# A helical minibinder for an 8-oxo-dGTP diphosphatase

This site on the 8-oxo-dGTP diphosphatase of an unclassified Rickettsiales bacterium posed a problem of mixed chemistry. Aromatic and aliphatic side chains lay beside charged groups and a polar loop, so a binder had to cover nonpolar surface without leaving polar atoms stranded from water. The structures and outcomes described here all came from computation, and none from experiment.

Target sequence: MNVAAAILIYNDKILGFKRKPSKNKYTSCKYEFPGGKVKKNEKIQDTLRREIKEELDLDLGKTTLFFQNDYTYPEFSVSLHFYISRLNKLNFSLKEHIEFKTLEVKDLRTVDWLLADYPVIKYIEGNTSLLKELI

Starting binder, 76 residues: SEIMELMVPLTFMLVIIEDELDDIEDEIKKLKEKQKGKKGKDKESEEDIEERIKELKMQKKMLEEMMEEVIKLMDQ

The binder's first helix ran along the site, and its second met the target loop around Tyr26. Each trial made substitutions in the template, the best binder up to that point.

## Trial 1: P9L, I16R, D19N

Binder Pro9 lay against target Tyr71, Tyr73, Phe76 and Val78, binder Ile16 against target Met1 and Lys37, and binder Asp19 paired with target Arg19. Together, the substitutions were predicted to be deleterious. Contact with target Tyr71 was lost at position 9, with Met1 at position 16, and the salt bridge disappeared. Any of these losses could have contributed.

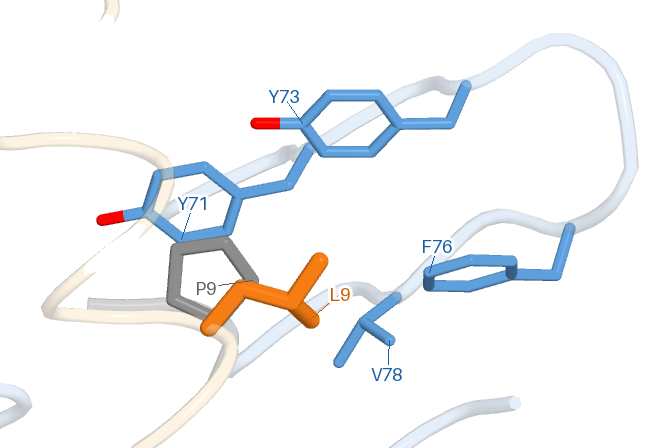
P9L, with the old side chain gray, the new one orange, and target Tyr71, Tyr73, Phe76 and Val78 blue. Here and below, any dashes link polar atoms that lie close in one sampled model; the text follows the consensus of the predictions, so the two can differ.

## Trial 2: P9F, F12Y, D19E

Binder Pro9 faced the aromatic cluster, Phe12 touched target Leu80 and Ala116, and Asp19 paired with target Arg19. The predicted effect was neutral. Both new rings kept their predecessors' partners, suggesting room for them, although binder Glu19 lost the salt bridge and approached the like-charged target Glu51.

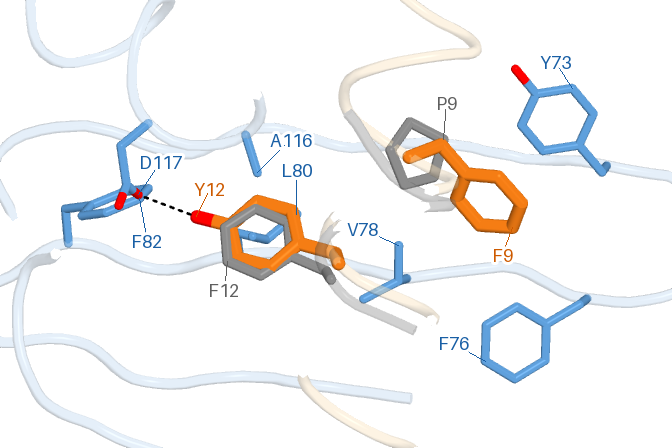
P9F and F12Y near target Tyr73, Phe76, Leu80 and Ala116.

## Trial 3: M13S, L14F, I71K

Binder Met13 grazed target Phe76, while binder Leu14 and Ile71 both touched target Tyr26, with Ile71 also reaching target Asn24. The variant was far inferior by the score. It could not be placed reliably on the target, leaving no contacts to explain the decline.

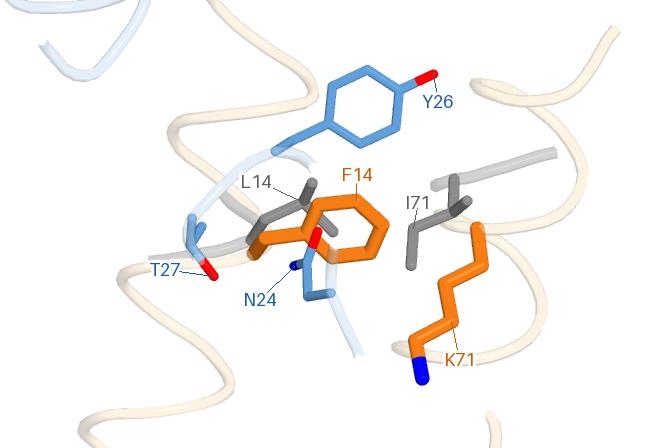
L14F and I71K beside target Asn24, Tyr26 and Thr27.

## Trial 4: V8I, K38G, E68A

Binder Val8 nestled among target Tyr71, Ala116 and Pro119, whereas binder Lys38 and Glu68 had no lasting target partners. The set was predicted to be neutral. Ile8 kept the same neighbours, which apparently accommodated its extra carbon.

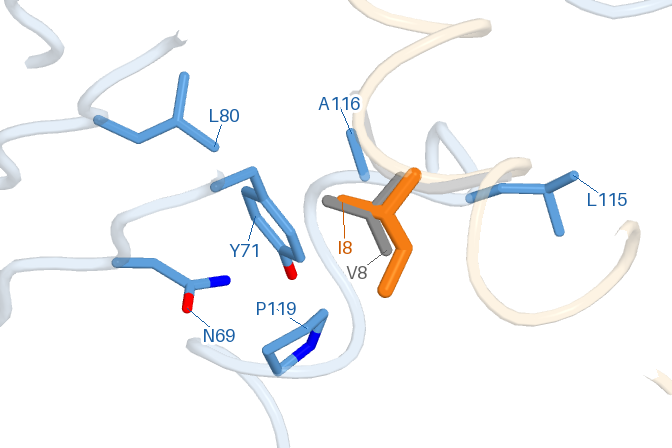
V8I among target Tyr71, Ala116 and Pro119.

## Trial 5: L6R, L14F, E20Q

Binder Leu6 rested on target Tyr73 and Leu14 on target Tyr26, while Glu20 made no persistent contact. The combination was predicted to be strongly deleterious, and no dependable binding mode emerged. Sharing L14F with trial 3 hinted that a rigid ring fitted poorly beside the target loop, but that substitution was never isolated.

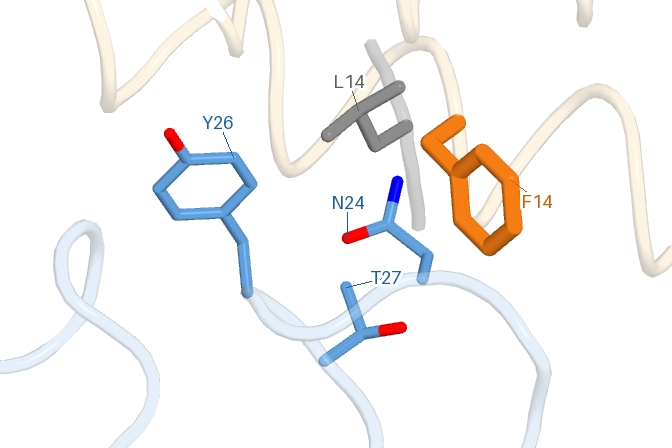
L14F beside target Asn24, Tyr26 and Thr27.

## Trial 6: P9W, E18S, M74W

Binder Pro9 sat in the aromatic cluster and Met74 on target Tyr26. Binder Glu18 formed a salt bridge with target Arg19 and hydrogen bonds with target Ser22, Asn24 and Thr27. By the score, the variant was greatly inferior. Its placement was uncertain. Serine was probably too short to maintain the glutamate's network, though either bulky tryptophan might also have interfered.

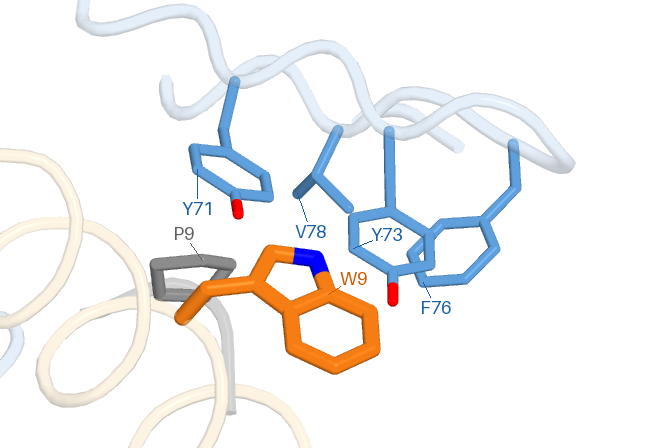
P9W among target Tyr71, Tyr73, Phe76 and Val78.

## Trial 7: E5Q, D26K

Binder Glu5 brushed target Tyr71 and Tyr73, and binder Asp26 had no regular partner. The pair was predicted to be neutral. Gln5 made a backbone hydrogen bond with target Tyr73, and binder Lys26 a salt bridge with target Glu96. Binder Asp22 also approached that glutamate, perhaps offsetting the gain.

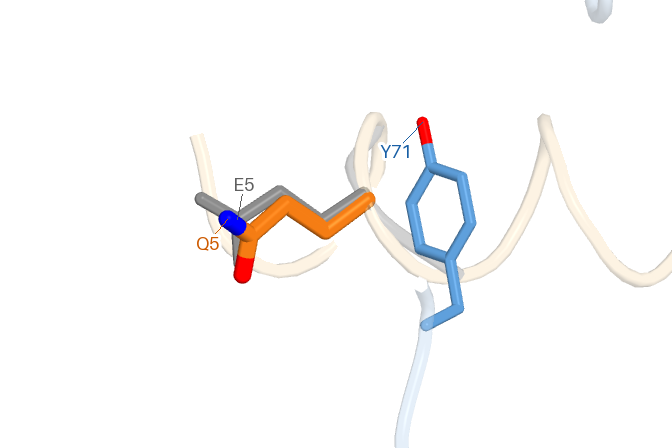
E5Q beside target Tyr71.

## Trial 8: L6R, P9K, F12S

Binder Leu6 and Pro9 covered the aromatic cluster, and Phe12 met target Leu80 and Ala116. Their polar replacements were, together, about equal to the template by the score. Arg6 left the surface and Ser12 only skimmed it, but Lys9 lay along both target tyrosines and hydrogen-bonded to the backbone of target Thr72. None of the original three side chains seemed indispensable.

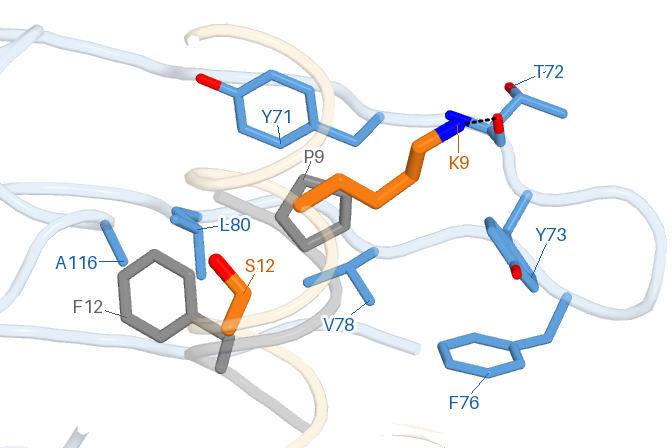
P9K and F12S near target Tyr71, Thr72, Tyr73, Leu80 and Ala116.

## Trial 9: V8I, F12D, D75Y

Binder Val8 and Phe12 shared the nonpolar surface around target Ala116, while binder Asp75 paired with target Lys25 and hydrogen-bonded to target Tyr26. The predicted effect was strongly deleterious, with no trustworthy model of the complex. The earlier tolerance of V8I pointed toward F12D, D75Y or the combination, without distinguishing them.

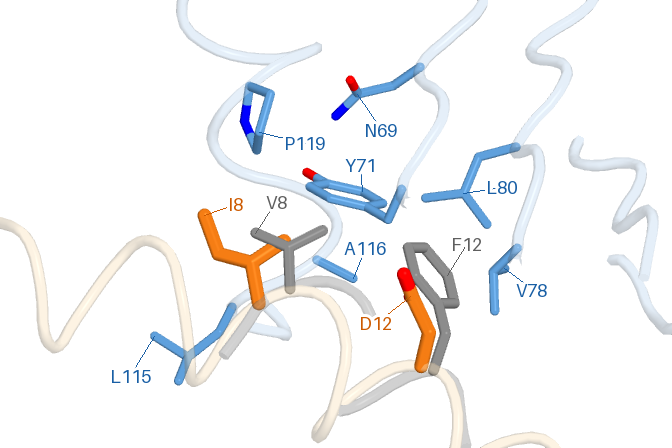
V8I and F12D near target Tyr71, Leu80, Ala116 and Pro119.

## Trial 10: V8I, P9A, V15R

Binder Val8 and Pro9 lay around target Tyr71, and binder Val15 touched target Arg19 and Leu114. The substitutions were predicted to be beneficial, and all three entered the template.

Arg15 retained target Leu114, formed a salt bridge with target Glu32, and hydrogen-bonded to the target backbone at Phe33 and Gly35. Ile8 added target Leu115, while Ala9 gave up target Val78. Arginine's hydrocarbon stem and hydrogen-donating tip plausibly suited this mixed pocket despite the nearby positive charge of target Arg19, although its contribution was not separated from the others.

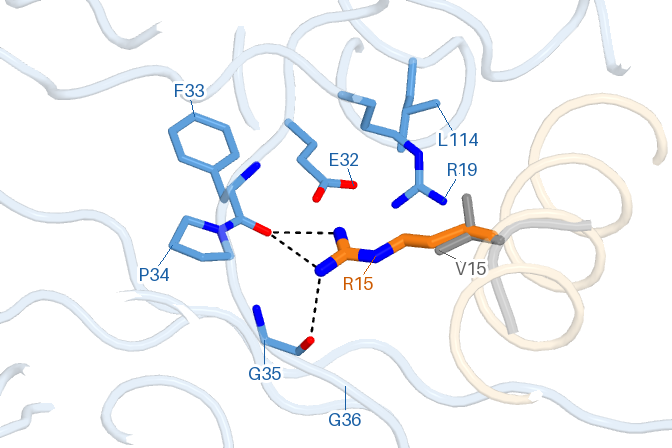
V15R among target Arg19, Glu32, Phe33, Gly35 and Leu114.

## Trial 11: M13D, E18N, D19A

In the new template, Met13 rested on target Phe76. Binder Glu18 and Asp19 both paired with target Arg19, and Glu18 also held the polar loop. The variant was far inferior by the score and had no well-defined position on the target. Removing both carboxylates from around Arg19 was a likely cause, as was putting a charge beside Phe76.

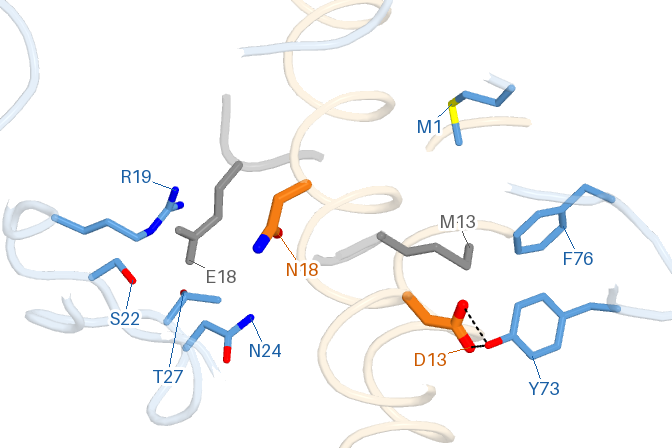
E18N and M13D near target Arg19, Ser22, Thr27 and Phe76.

## Trial 12: E5Q, L14A

Binder Glu5 leaned on target Tyr71, and Leu14 on target Tyr26. The change was predicted to be neutral. Gln5 preserved its contact, while Ala14 only grazed target Asn24 and Thr27. Position 14 thus appeared to tolerate shrinkage, in contrast to the poor showing of both variants with phenylalanine there.

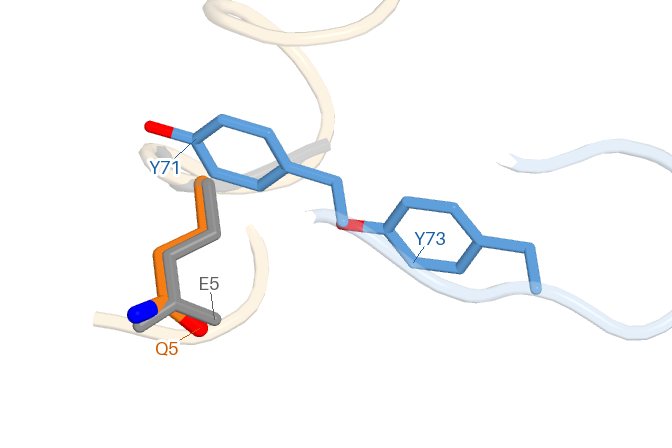
E5Q beside target Tyr71 and Tyr73.

## Trial 13: A9D, F12D, D22E

Binder Ala9 touched the aromatic cluster, Phe12 met target Leu80 and Ala116, and Asp22 paired with target Lys20. By the score, the variant was comparable to the template. Asp9 and Asp12 hydrogen-bonded to target Tyr73 and Tyr71, respectively, while binder Glu22 lost its salt bridge and neared target Glu96. The tyrosines may have compensated the carboxylates for lost water. F12D, also present in trial 9, was therefore tolerable in at least one setting.

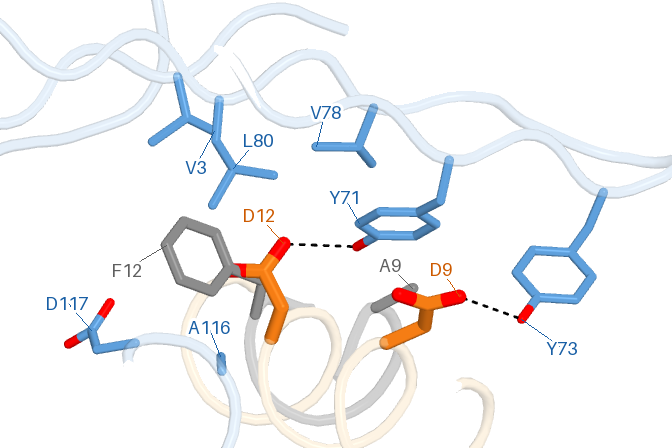
F12D and A9D near target Tyr71, Tyr73, Leu80 and Ala116.

## Trial 14: L10M, R15N, E20W

Binder Leu10 touched target Phe76, Arg15 reached target Glu32 and the adjacent backbone, and Glu20 paired with target Lys37. The set was predicted to be strongly deleterious. Met10 lost its contact, Asn15 merely hydrogen-bonded to target Arg19, and Trp20 scarcely met Lys37. The loss of charge pairing at positions 15 and 20 probably contributed.

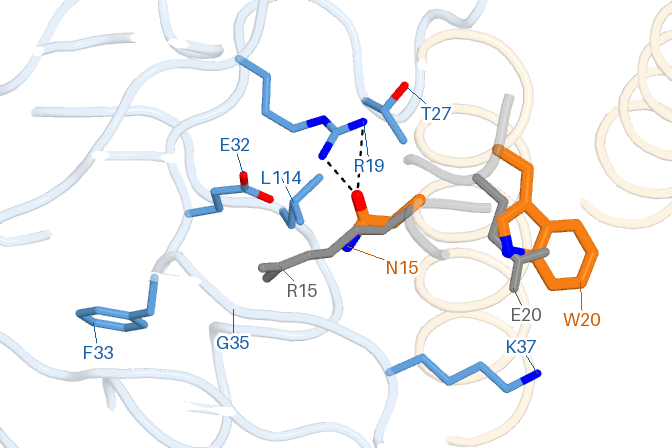
R15N and E20W near target Arg19, Glu32, Gly35 and Lys37.

## Trial 15: M13F, R15I, I71V

Binder Met13 lay on target Phe76, Arg15 bridged to target Glu32, and Ile71 touched target Asn24. The result was markedly inferior by the score. Phe13 only brushed target Met1, and Val71 shifted to target Tyr26. Ile15 fitted against target Arg19 and Leu114 but could not replace arginine's polar bonds. With trial 14, this supported a role for Arg15 without isolating it.

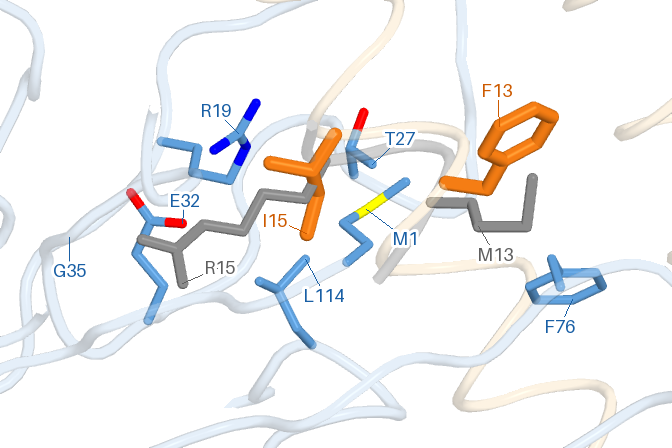
R15I and M13F near target Met1, Arg19, Glu32, Phe76 and Leu114.

## Trial 16: I8L, E18I

Binder Ile8 sat among target Tyr71, Leu115, Ala116 and Pro119, while binder Glu18 linked target Arg19 to the polar loop. The pair was predicted to be highly deleterious. The binder shifted, with Leu8 retaining only target Pro119 and Ile18 resting on target Thr27 and Leu114. As in trials 6 and 11, losing the glutamate's network was a plausible cause, though altered branching at position 8 could also have mattered.

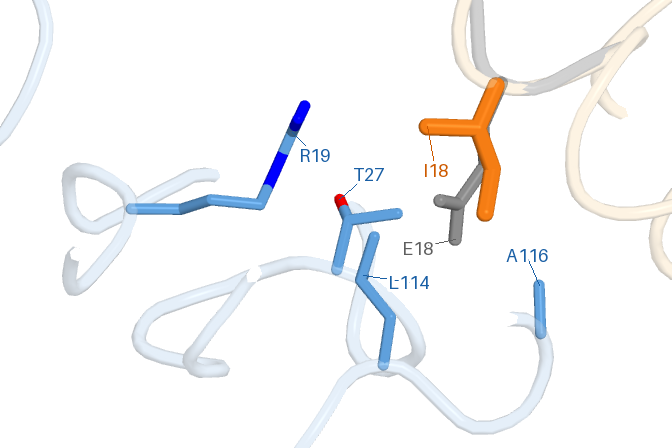
E18I near target Arg19, Thr27 and Leu114, with the old binder overlaid on the new pose.

## Trial 17: F12A, D75E

Binder Phe12 touched target Leu80 and Ala116, and binder Asp75 bonded to target Lys25 and Tyr26. The variant was superior by the score and became the template. Ala12 kept Leu80, whereas Glu75 hardly reached the loop. Binder Leu6, Met13 and Leu14 gained contacts with target Phe76, Met1 and Thr27, respectively, although binder Arg15 and Met74 each lost a backbone hydrogen bond. Removing the ring may have let the first helix settle more closely, but neither substitution was tested alone.

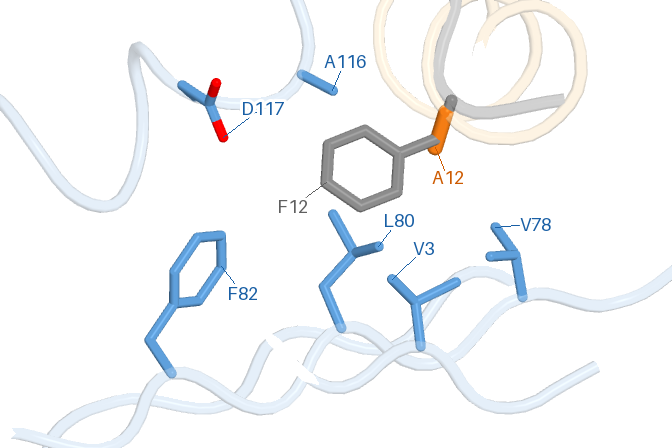
F12A among target Val3, Val78, Leu80 and Ala116.

## Trial 18: T11H, I16A

Binder Thr11 fitted against target Leu114, Leu115 and Ala116, and binder Ile16 spanned target Met1, Val3, Gly36 and Lys37. The predicted effect was strongly deleterious. His11 touched target Tyr26 and Leu115 instead, and Ala16 retained only target Met1. Histidine may have been too large for its niche, or alanine too small for its own.

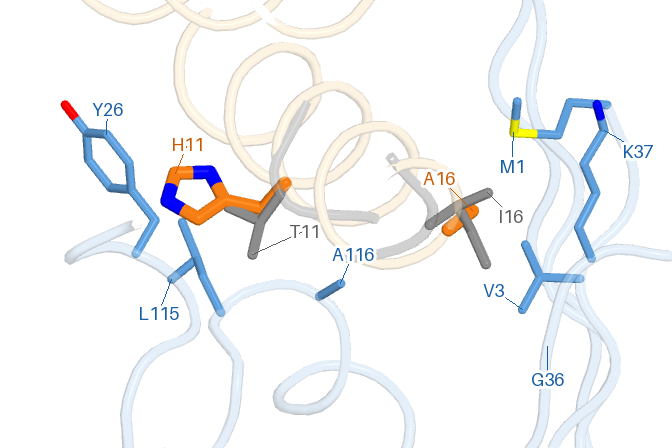
T11H and I16A near target Met1, Val3, Tyr26, Lys37 and Leu115.

## The resulting design

The best design was that of trial 17, carrying V8I, P9A, F12A, V15R and D75E. It was far superior to the start by the score, and its interface was predicted with confidence.

Final sequence: SEIMELMIALTAMLRIIEDELDDIEDEIKKLKEKQKGKKGKDKESEEDIEERIKELKMQKKMLEEMMEEVIKLMEQ

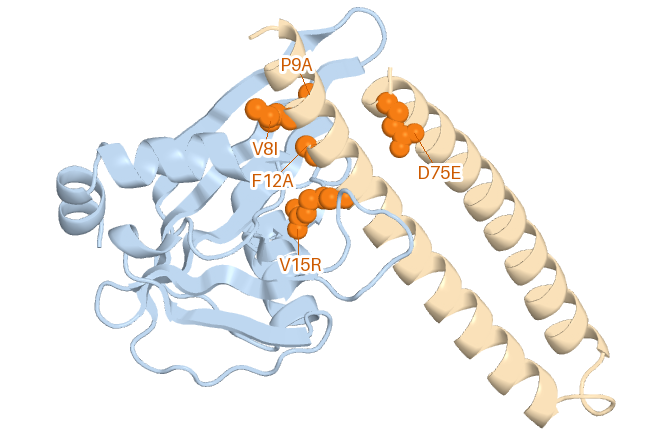
The final complex, with the target pale blue, the binder pale orange, and side chains that differ from the start as orange spheres.

## What the predictions favored

The first helix carried most of the modelled interface. At its polar centre, the predictions favored arginine at binder position 15, long enough to reach target Glu32, and glutamate at 18, joining target Arg19, Ser22 and Thr27. Acidic residues at binder positions 19, 20 and 22 complemented target Arg19, Lys37 and Lys20, although the salt bridges at 19 and 22 could be lost in neutral variants.

For packing, they favored isoleucine or valine at binder position 8, compact threonine at 11, methionine at 13 and isoleucine at 16. Positions 9 and 12 accepted varied chemistry, and the best design had alanine at both, so the target's aromatic surface did not appear to require rings in return.

The changes to avoid were replacing binder Glu18, exchanging Arg15 for a short uncharged residue, placing a ring at 11 or 14, and making 16 small or charged. Because substitutions always came in groups, each of these preferences remained an inference.